# Side-chain replacements in a nanobody against a YegP family protein

The target was a YegP family protein from a Flavobacteriales bacterium.

Target sequence: MSTFELFRDTNNDLCFQLKTASGKVLLTSEGFESKAEAEEAIERAVSLAPEARSYERSRSEEGHGFTLQSYDGEIVATGELFATTGERDKAIEAVKDNAEEAEVVGYDR

Starting nanobody, numbered sequentially along the chain: QVQLVESGGGLVQAEGSLRLSCLVSGDAVSKHMVGWYRQAPGKQREFVARIISDGKTSYADSVRGRFTISKDNSKKTLYLQMGSLQPEDTAVYYCRLLTFDGYWGQGTQVTVSS

Predicted complex (target, then binder):
Amino acid sequence: MSTFELFRDTNNDLCFQLKTASGKVLLTSEGFESKAEAEEAIERAVSLAPEARSYERSRSEEGHGFTLQSYDGEIVATGELFATTGERDKAIEAVKDNAEEAEVVGYDR
Amino acid sequence: QVQLVESGGGLVQAEGSLRLSCLVSGDAVSKHMVGWYRQAPGKQREFVARIISDGKTSYADSVRGRFTISKDNSKKTLYLQMGSLQPEDTAVYYCRLLTFDGYWGQGTQVTVSS
Repeated sequence: MSTFELFRDTNNDLCFQLKTASGKVLLTSEGFESKAEAEEAIERAVSLAPEARSYERSRSEEGHGFTLQSYDGEIVATGELFATTGERDKAIEAVKDNAEEAEVVGYDR
Repeated sequence: QVQLVESGGGLVQAEGSLRLSCLVSGDAVSKHMVGWYRQAPGKQREFVARIISDGKTSYADSVRGRFTISKDNSKKTLYLQMGSLQPEDTAVYYCRLLTFDGYWGQGTQVTVSS
């Protein structure tokens, strides 16, 4: 089963990742000050994920990426980087497929 | 701390209907994502349906069109209306509060006879 998983980043901020059942990372959030803020962001991600307009595609020297954004342009979470636009677009489809069914799991010290 | 209590399971004939209820302590059903999962004998637990705090719903493909998730915030209750039941729907059904510290209910058995 896919998961929204809580973790702490290198700055000790609470973040979430959307992972597939096999553990592949699909989305990584910005940092939050509290679990409640992270949970609210997960709910926004669940609400936005089915909507094609929620995805902002990008290109850089490191590859092709995307963000999941609220309708006012606030970034909720960021996808991985890919060598091709085809791989990036498949990852967007994987977000749509996995966010709907995902469990919410926490790791907190 | 948070308690979830399922009820409404039982034996039902194929093509029949059943309504599950889950009473959730506090105001958690109004503030958080809540959902139903099920586990058949010898199988992994699987997603059935979810409702987010603003009322948007999601369903597993195997139940879409047959099951309806809903909630009543004033009664602190999550519901699963199950229609067109088939033997493959036989499982223990669990309600779940989808938070990092969230809990599972104890489950309610649904048995669909052919």

All structures and binding effects described here were predicted by computation, and none was measured.

## T99R

Edited by T99R, the binder was predicted to bind the target far less strongly. Thr99, in CDR3, had rested against Glu39 on a target helix. Arginine might seem a natural partner for glutamate, but the candidate could not be placed reliably on the target, perhaps because the long side chain did not fit. The starting design remained the incumbent.

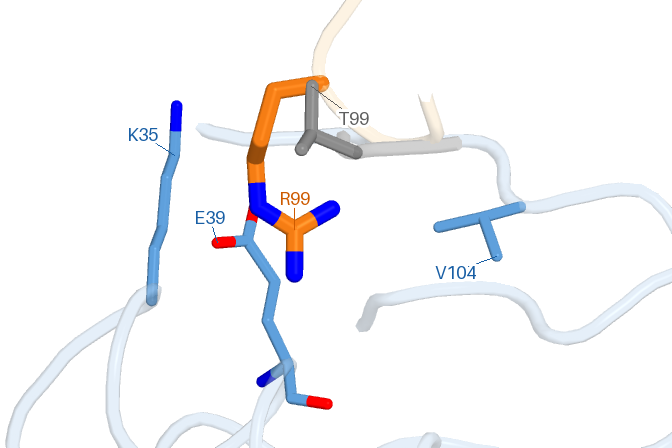
T99R overlaid on the earlier pose, with the old side chain gray, the new one orange, and target Lys35, Glu39 and Val104 blue. Throughout, dashed lines are the polar contacts of just the one model drawn; the text counts only contacts that most of the models share.

## K31H

With K31H, the binder was expected to bind about as tightly as before. Lys31 of CDR1 had only grazed target Glu43, and histidine made no lasting contact. Although binder Arg96 gained packing against target Glu103, position 31 appeared too peripheral to matter much, and the replacement was not kept.

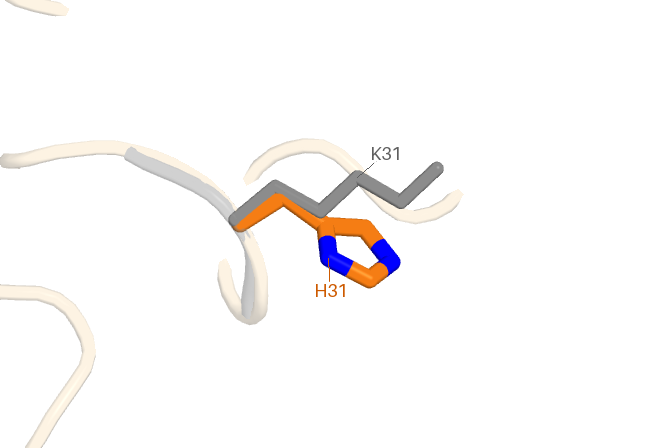
K31H, with no target residue near enough to be drawn.

## S58R and F100D

Following S58R and F100D, predicted binding was greatly reduced. Ser58 of CDR2 had lain against target Glu100. Phe100 of CDR3 had nestled between the target's helix (Lys35, Ala38, Glu39, Ile42) and strands (Leu6, Val104, Val105, Gly106). No dependable binding arrangement emerged for the candidate. A small, charged aspartate would suit that partly hydrophobic pocket poorly, but the effects of the two replacements could not be separated. Both were discarded.

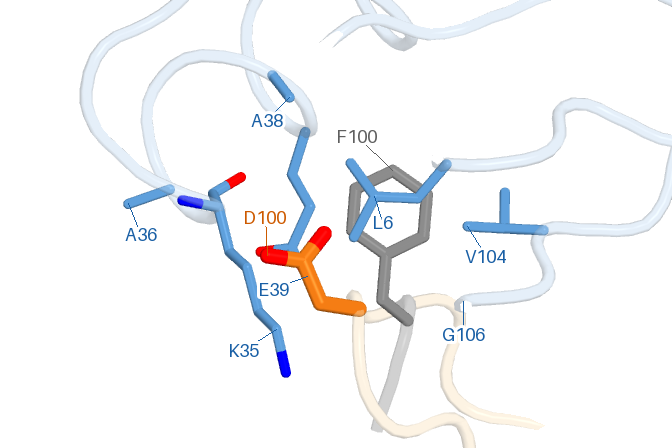
F100D overlaid on the earlier pose, with target Leu6, Lys35, Ala36, Ala38, Glu39, Val104 and Gly106.

## I52F

Once I52F was engineered into the binder, the target was predicted to find it a looser partner. Ile52 of CDR2 had touched Glu43 on the target helix, and phenylalanine also reached Val46 and Ser47. Binder Tyr37 and Phe47 gained contacts, while binder Arg50 lost its hydrogen bond to the backbone of target Ala99. The ring may have shifted the binder's seating enough to outweigh the broader contact. The incumbent stood.

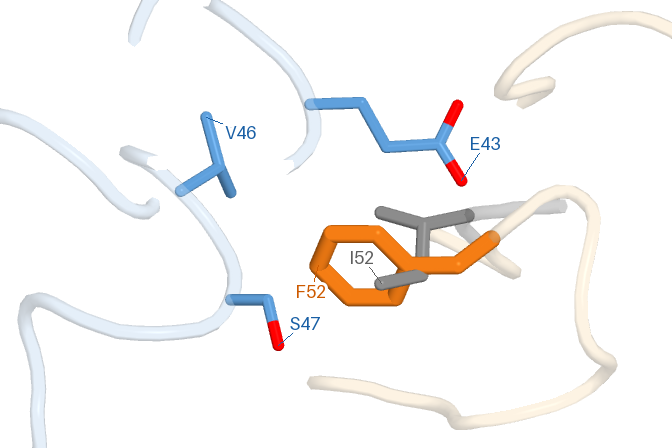
I52F beside target Glu43, Val46 and Ser47.

## M33I

Introduced into the incumbent, M33I produced a large loss in computed binding. Met33 of CDR1 had leaned on Glu43 and Val46 of the target helix, whereas the candidate's placement was uncertain. Both side chains are hydrophobic, so shape was the likelier cause: isoleucine branches near the backbone and lacks methionine's flexible reach. Met33 was retained.

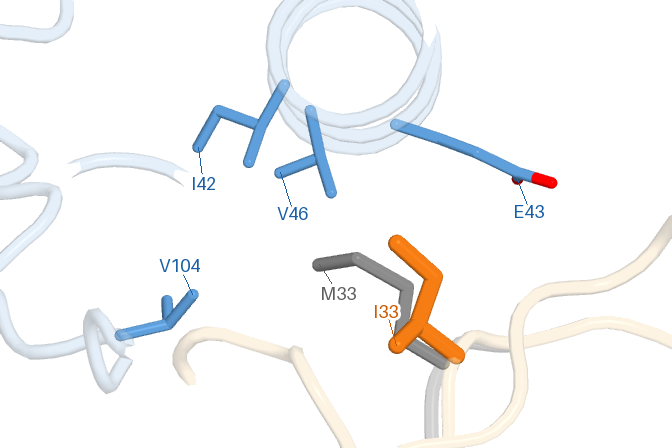
M33I beside target Ile42, Glu43, Val46 and Val104.

## T99Y

When edited by T99Y, the binder was modelled as binding far less strongly. Threonine's contact with target Glu39 again gave way to an unreliable complex. Since arginine and tyrosine differ in chemistry but are both large, the results together suggested limited room at binder position 99. Threonine stayed.

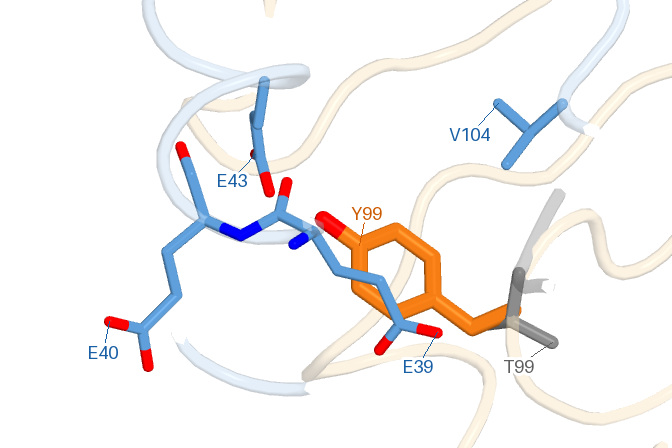
T99Y overlaid on the earlier pose, with target Glu39, Glu40, Glu43 and Val104.

## L98Q

With L98Q, the binder was expected to bind more tightly. Leu98 of CDR3 had packed against Val104 on a target strand. Glutamine preserved that contact and added a hydrogen bond to the Val104 backbone. Binder Phe100 also gained a main-chain hydrogen bond with target Gly106, and packing against target Glu103 passed from binder Tyr37 to Arg96.

An exposed strand offers polar backbone groups that an amide can satisfy and a leucine side chain cannot, which plausibly explained the gain. This candidate became the incumbent.

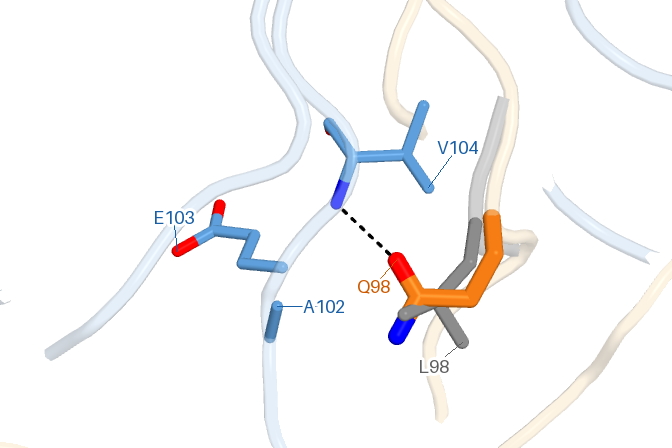
L98Q beside target Ala102, Glu103 and Val104.

## S58G

Following S58G, predicted binding was enhanced. Ser58 of CDR2 had rested on target Glu100, which glycine scarcely reached, but the backbone of neighbouring binder Tyr59 now formed a hydrogen bond to that glutamate. Among other shifts, binder Arg50 lost its bond to the Glu100 backbone, and a main-chain bond to target Glu43 moved from binder Ser53 to Met33.

Removing the side chain may have let the target's carboxylate approach the binder's main chain. S58G joined L98Q in the incumbent.

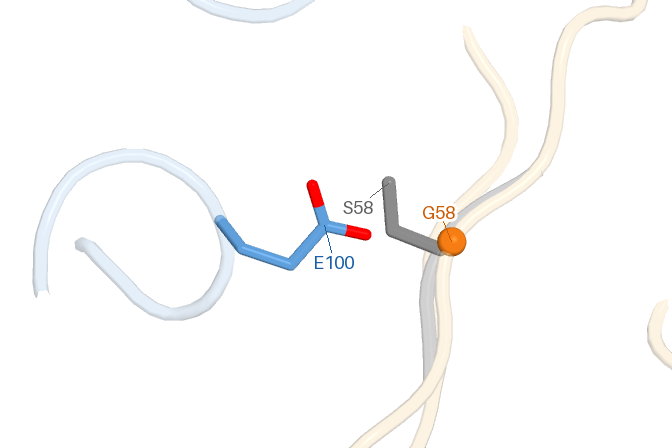
S58G beside target Glu100.

## H32R

With H32R engineered in, the binder was predicted to be a far looser partner for the target. His32 of CDR1 had only brushed target Glu39 and Glu43, whereas arginine formed a salt bridge with Glu39. The contacts did not explain the loss, and the candidate was set aside despite its new charge pair.

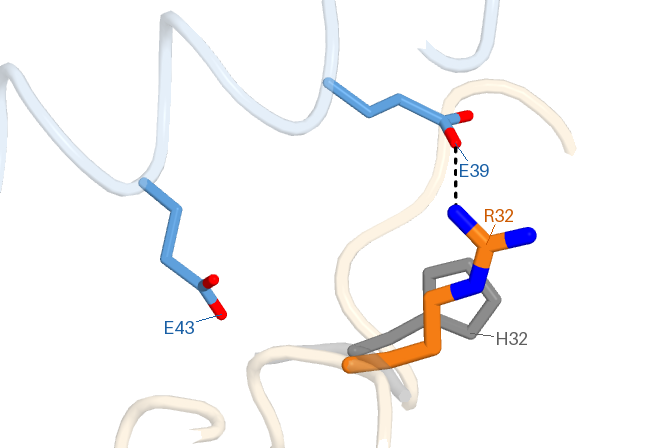
H32R beside target Glu39 and Glu43.

## R50Y

Placed in the incumbent, R50Y produced a large loss in predicted binding. Arg50 of CDR2 had lain against target Val46 while forming a salt bridge with target Glu100. The candidate had no convincing position on the target. Tyrosine could supply packing surface but no positive charge, which was probably needed beside this acidic patch. Arginine was retained.

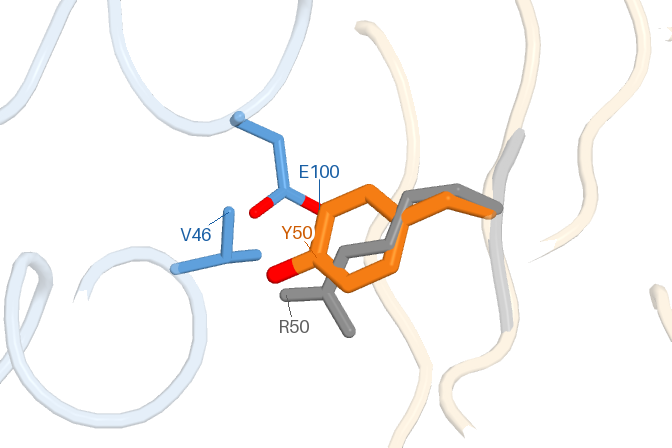
R50Y overlaid on the earlier pose, with target Val46 and Glu100.

## Q98E

Edited by Q98E, the binder was predicted to bind far less strongly. In the incumbent, Gln98 touched target Val104 and formed hydrogen bonds to the backbones of target Ala102 and Val104. Glutamate yielded no trustworthy complex. Although similar in shape, its carboxylate cannot donate hydrogen bonds to backbone carbonyls, and it may also have been repelled by target Glu103. Glutamine stayed.

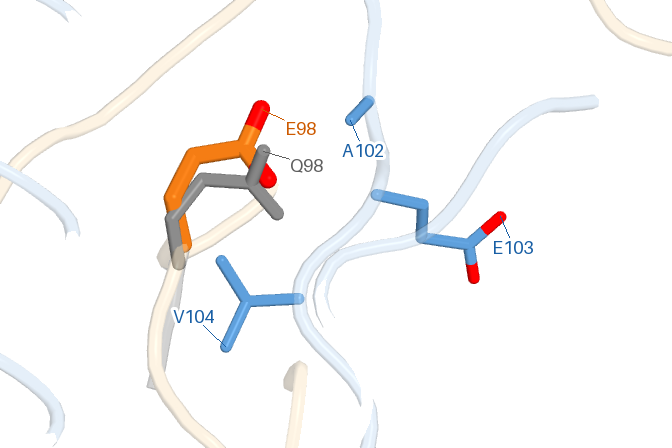
Q98E overlaid on the earlier pose, with target Ala102, Glu103 and Val104.

## F100K

With F100K, the binder was expected to bind far less tightly. Binder Phe100 had filled the pocket between helix and strands, with its backbone bonded to target Glu39 and Gly106. The lysine candidate could not be positioned with confidence. A slender, charged chain was presumably a poor substitute for a broad nonpolar ring, and the incumbent was unchanged.

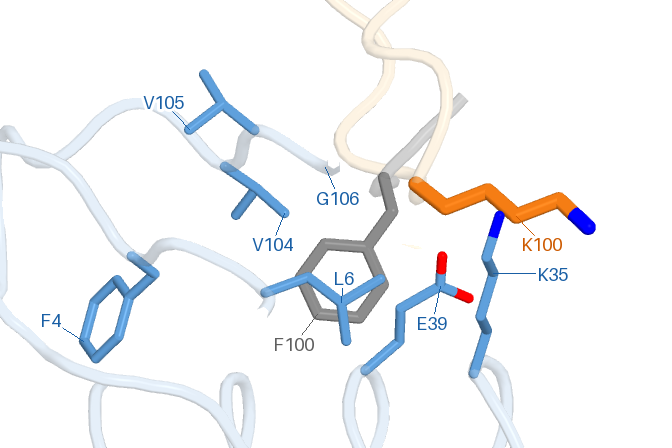
F100K overlaid on the earlier pose, with target Phe4, Leu6, Lys35, Glu39, Val104, Val105 and Gly106.

## Q98W and F100R

Following Q98W and F100R, computed binding fell sharply. The pair removed both the amide that bonded to the target backbone and the ring that occupied the pocket, leaving no reliable arrangement. Bulk at position 98, charge at position 100 or both could have been responsible. Neither replacement was adopted.

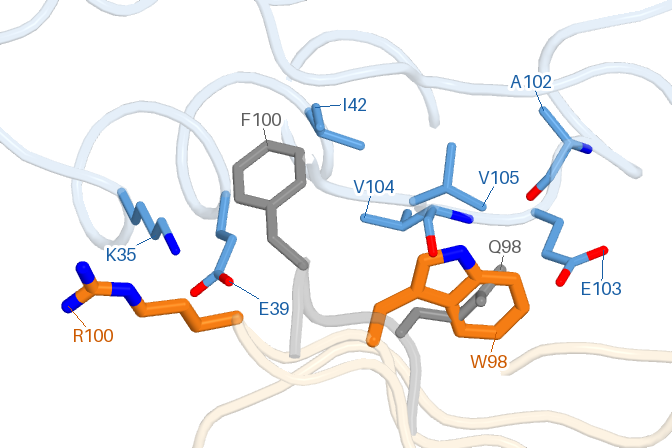
Q98W and F100R overlaid on the earlier pose, with target Lys35, Glu39, Ile42, Ala102, Glu103, Val104 and Val105.

## D101S

Once D101S was engineered in, the target was expected to find the binder a looser partner. Asp101 of CDR3 had formed a salt bridge with Lys35 on the target helix, which serine hardly reached. Binder Ser53 regained its backbone hydrogen bond to target Glu43, but this apparently did not make up for the missing charge pair. Aspartate was kept.

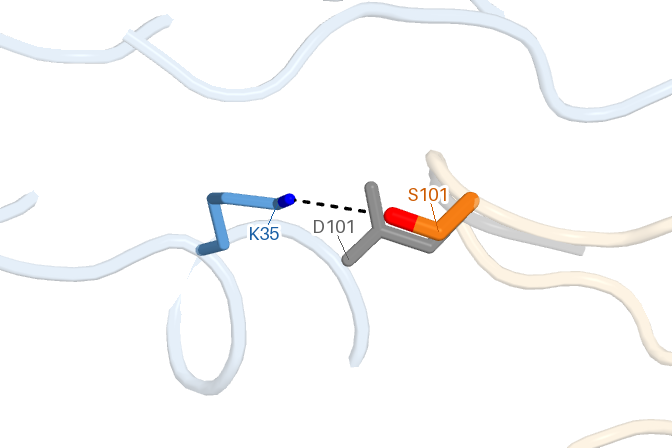
D101S beside target Lys35.

## V34M and I52L

Introduced together into the incumbent, V34M and I52L produced a gain in predicted binding. Position 34 of CDR1 made no persistent target contact as either valine or methionine. In CDR2, the incumbent's Ile52 had only skimmed target Glu43, Val46 and Ser47, whereas leucine settled against them.

Elsewhere, binder Arg45 and Arg50 gained packing against target Met1 and Glu100, respectively. Binder Ser53 recovered its backbone bond to target Glu43, while binder Lys56 lost a hydrogen bond to target Ser47. Leucine's closer fit was the more visible explanation, but an indirect contribution from Met34 could not be excluded. Both replacements entered the incumbent.

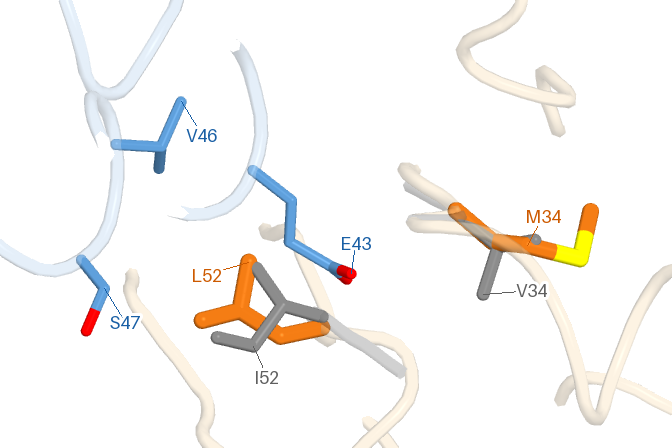
V34M and I52L, with target Glu43, Val46 and Ser47.

## L52S

When edited by L52S, the binder was modelled as binding less strongly. Serine kept only a glancing contact with target Glu43 and gave up leucine's packing against Val46 and Ser47. Taken with I52F, this suggested that the helix surface suited a medium-sized aliphatic side chain, with serine too small and phenylalanine too bulky. Leucine remained.

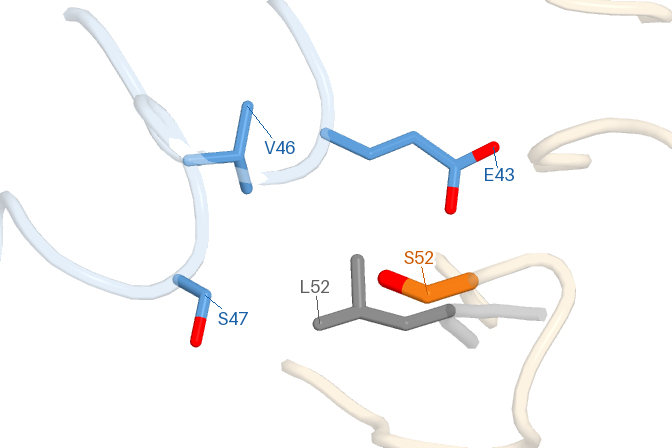
L52S beside target Glu43, Val46 and Ser47.

## F100L

With F100L, the binder was expected to bind less tightly. Leucine still touched target Leu6, Lys35, Glu39 and Gly106, but lost Ala38, Ile42, Val104 and Val105, along with the main-chain bond to Gly106. Also gone were binder Asp101's salt bridge to target Lys35, binder Trp104's hydrogen bond to target Glu103 and binder Arg45's contact with target Met1.

The loss was milder than with lysine, suggesting that hydrophobicity helped but that the ring was needed to fill the pocket. Phenylalanine was retained.

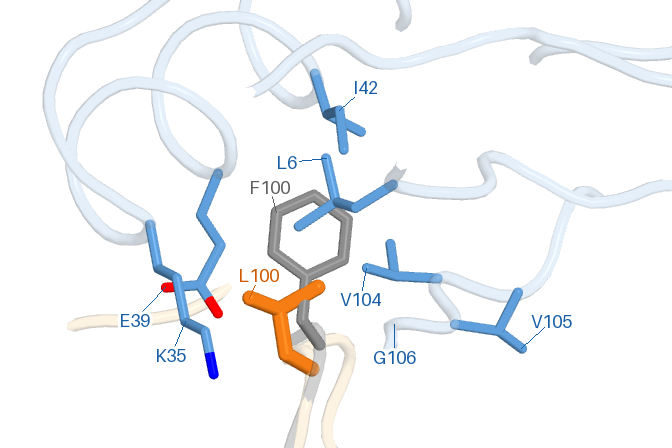
F100L among target Leu6, Lys35, Glu39, Ile42, Val104, Val105 and Gly106.

## T99S and F100L

Following T99S and F100L, predicted binding was reduced. Where binder Thr99 had rested on target Glu39, serine only brushed Glu39 and Val104. Binder Leu100 touched target Leu6, Lys35 and Gly106 and kept the backbone bond to Glu39, but again missed much of the pocket. Because F100L alone had also caused a loss, no separate penalty could be assigned to serine. The incumbent stood.

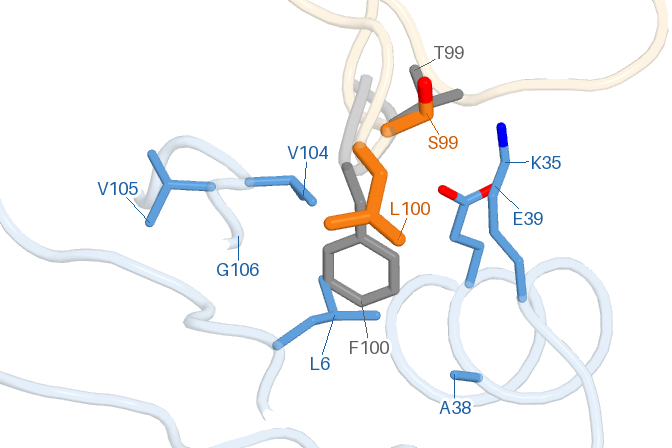
T99S and F100L among target Leu6, Lys35, Ala38, Glu39, Val104, Val105 and Gly106.

## The design carrying V34M, I52L, S58G and L98Q

The best design overall carried these four replacements and was predicted to bind far better than the starting nanobody, with a confidently modelled interface.

Final sequence: QVQLVESGGGLVQAEGSLRLSCLVSGDAVSKHMMGWYRQAPGKQREFVARILSDGKTGYADSVRGRFTISKDNSKKTLYLQMGSLQPEDTAVYYCRLQTFDGYWGQGTQVTVSS

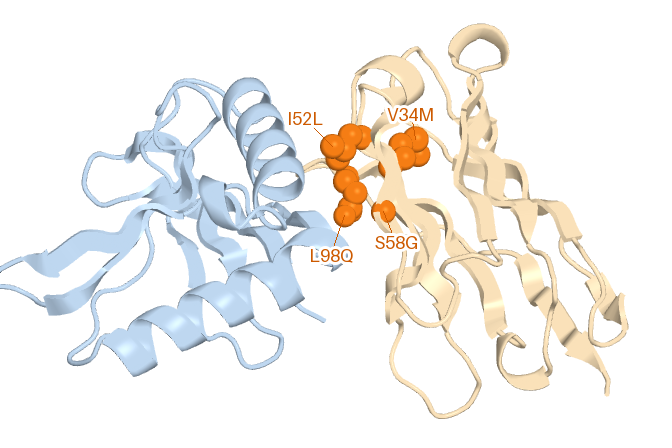
The whole final complex, with the target pale blue, the binder pale orange and the replacements V34M, I52L, S58G and L98Q as orange spheres.

## What the predictions favored

In CDR3, the predictions favored an aromatic Phe100 in the pocket between the target's helix and strands. Around it they preferred a hydrogen-bond donor, Gln98, facing the backbone of target Ala102 and Val104, a compact Thr99 against target Glu39, and an acidic Asp101 opposite target Lys35.

Along the target helix, they favored flexible Met33 and medium-sized, aliphatic Leu52, which had arrived together with Met34. Near target Glu100, they favored positively charged Arg50 and a glycine at position 58. Binder Tyr37, Arg45, Phe47, Ser53, Tyr59, Arg96 and Trp104 also contacted the target, but were never varied.

The replacements to avoid were large side chains at binder position 99, charged or smaller ones at 100, an acid at 98, isoleucine at 33, arginine at 32, a ring or a small polar group at 52, and removal of the charge at 50 or 101. Although the site was rich in glutamate, every candidate that introduced an arginine or lysine was predicted to bind far worse. The predicted gains came with closer packing and new hydrogen bonds involving the main chain.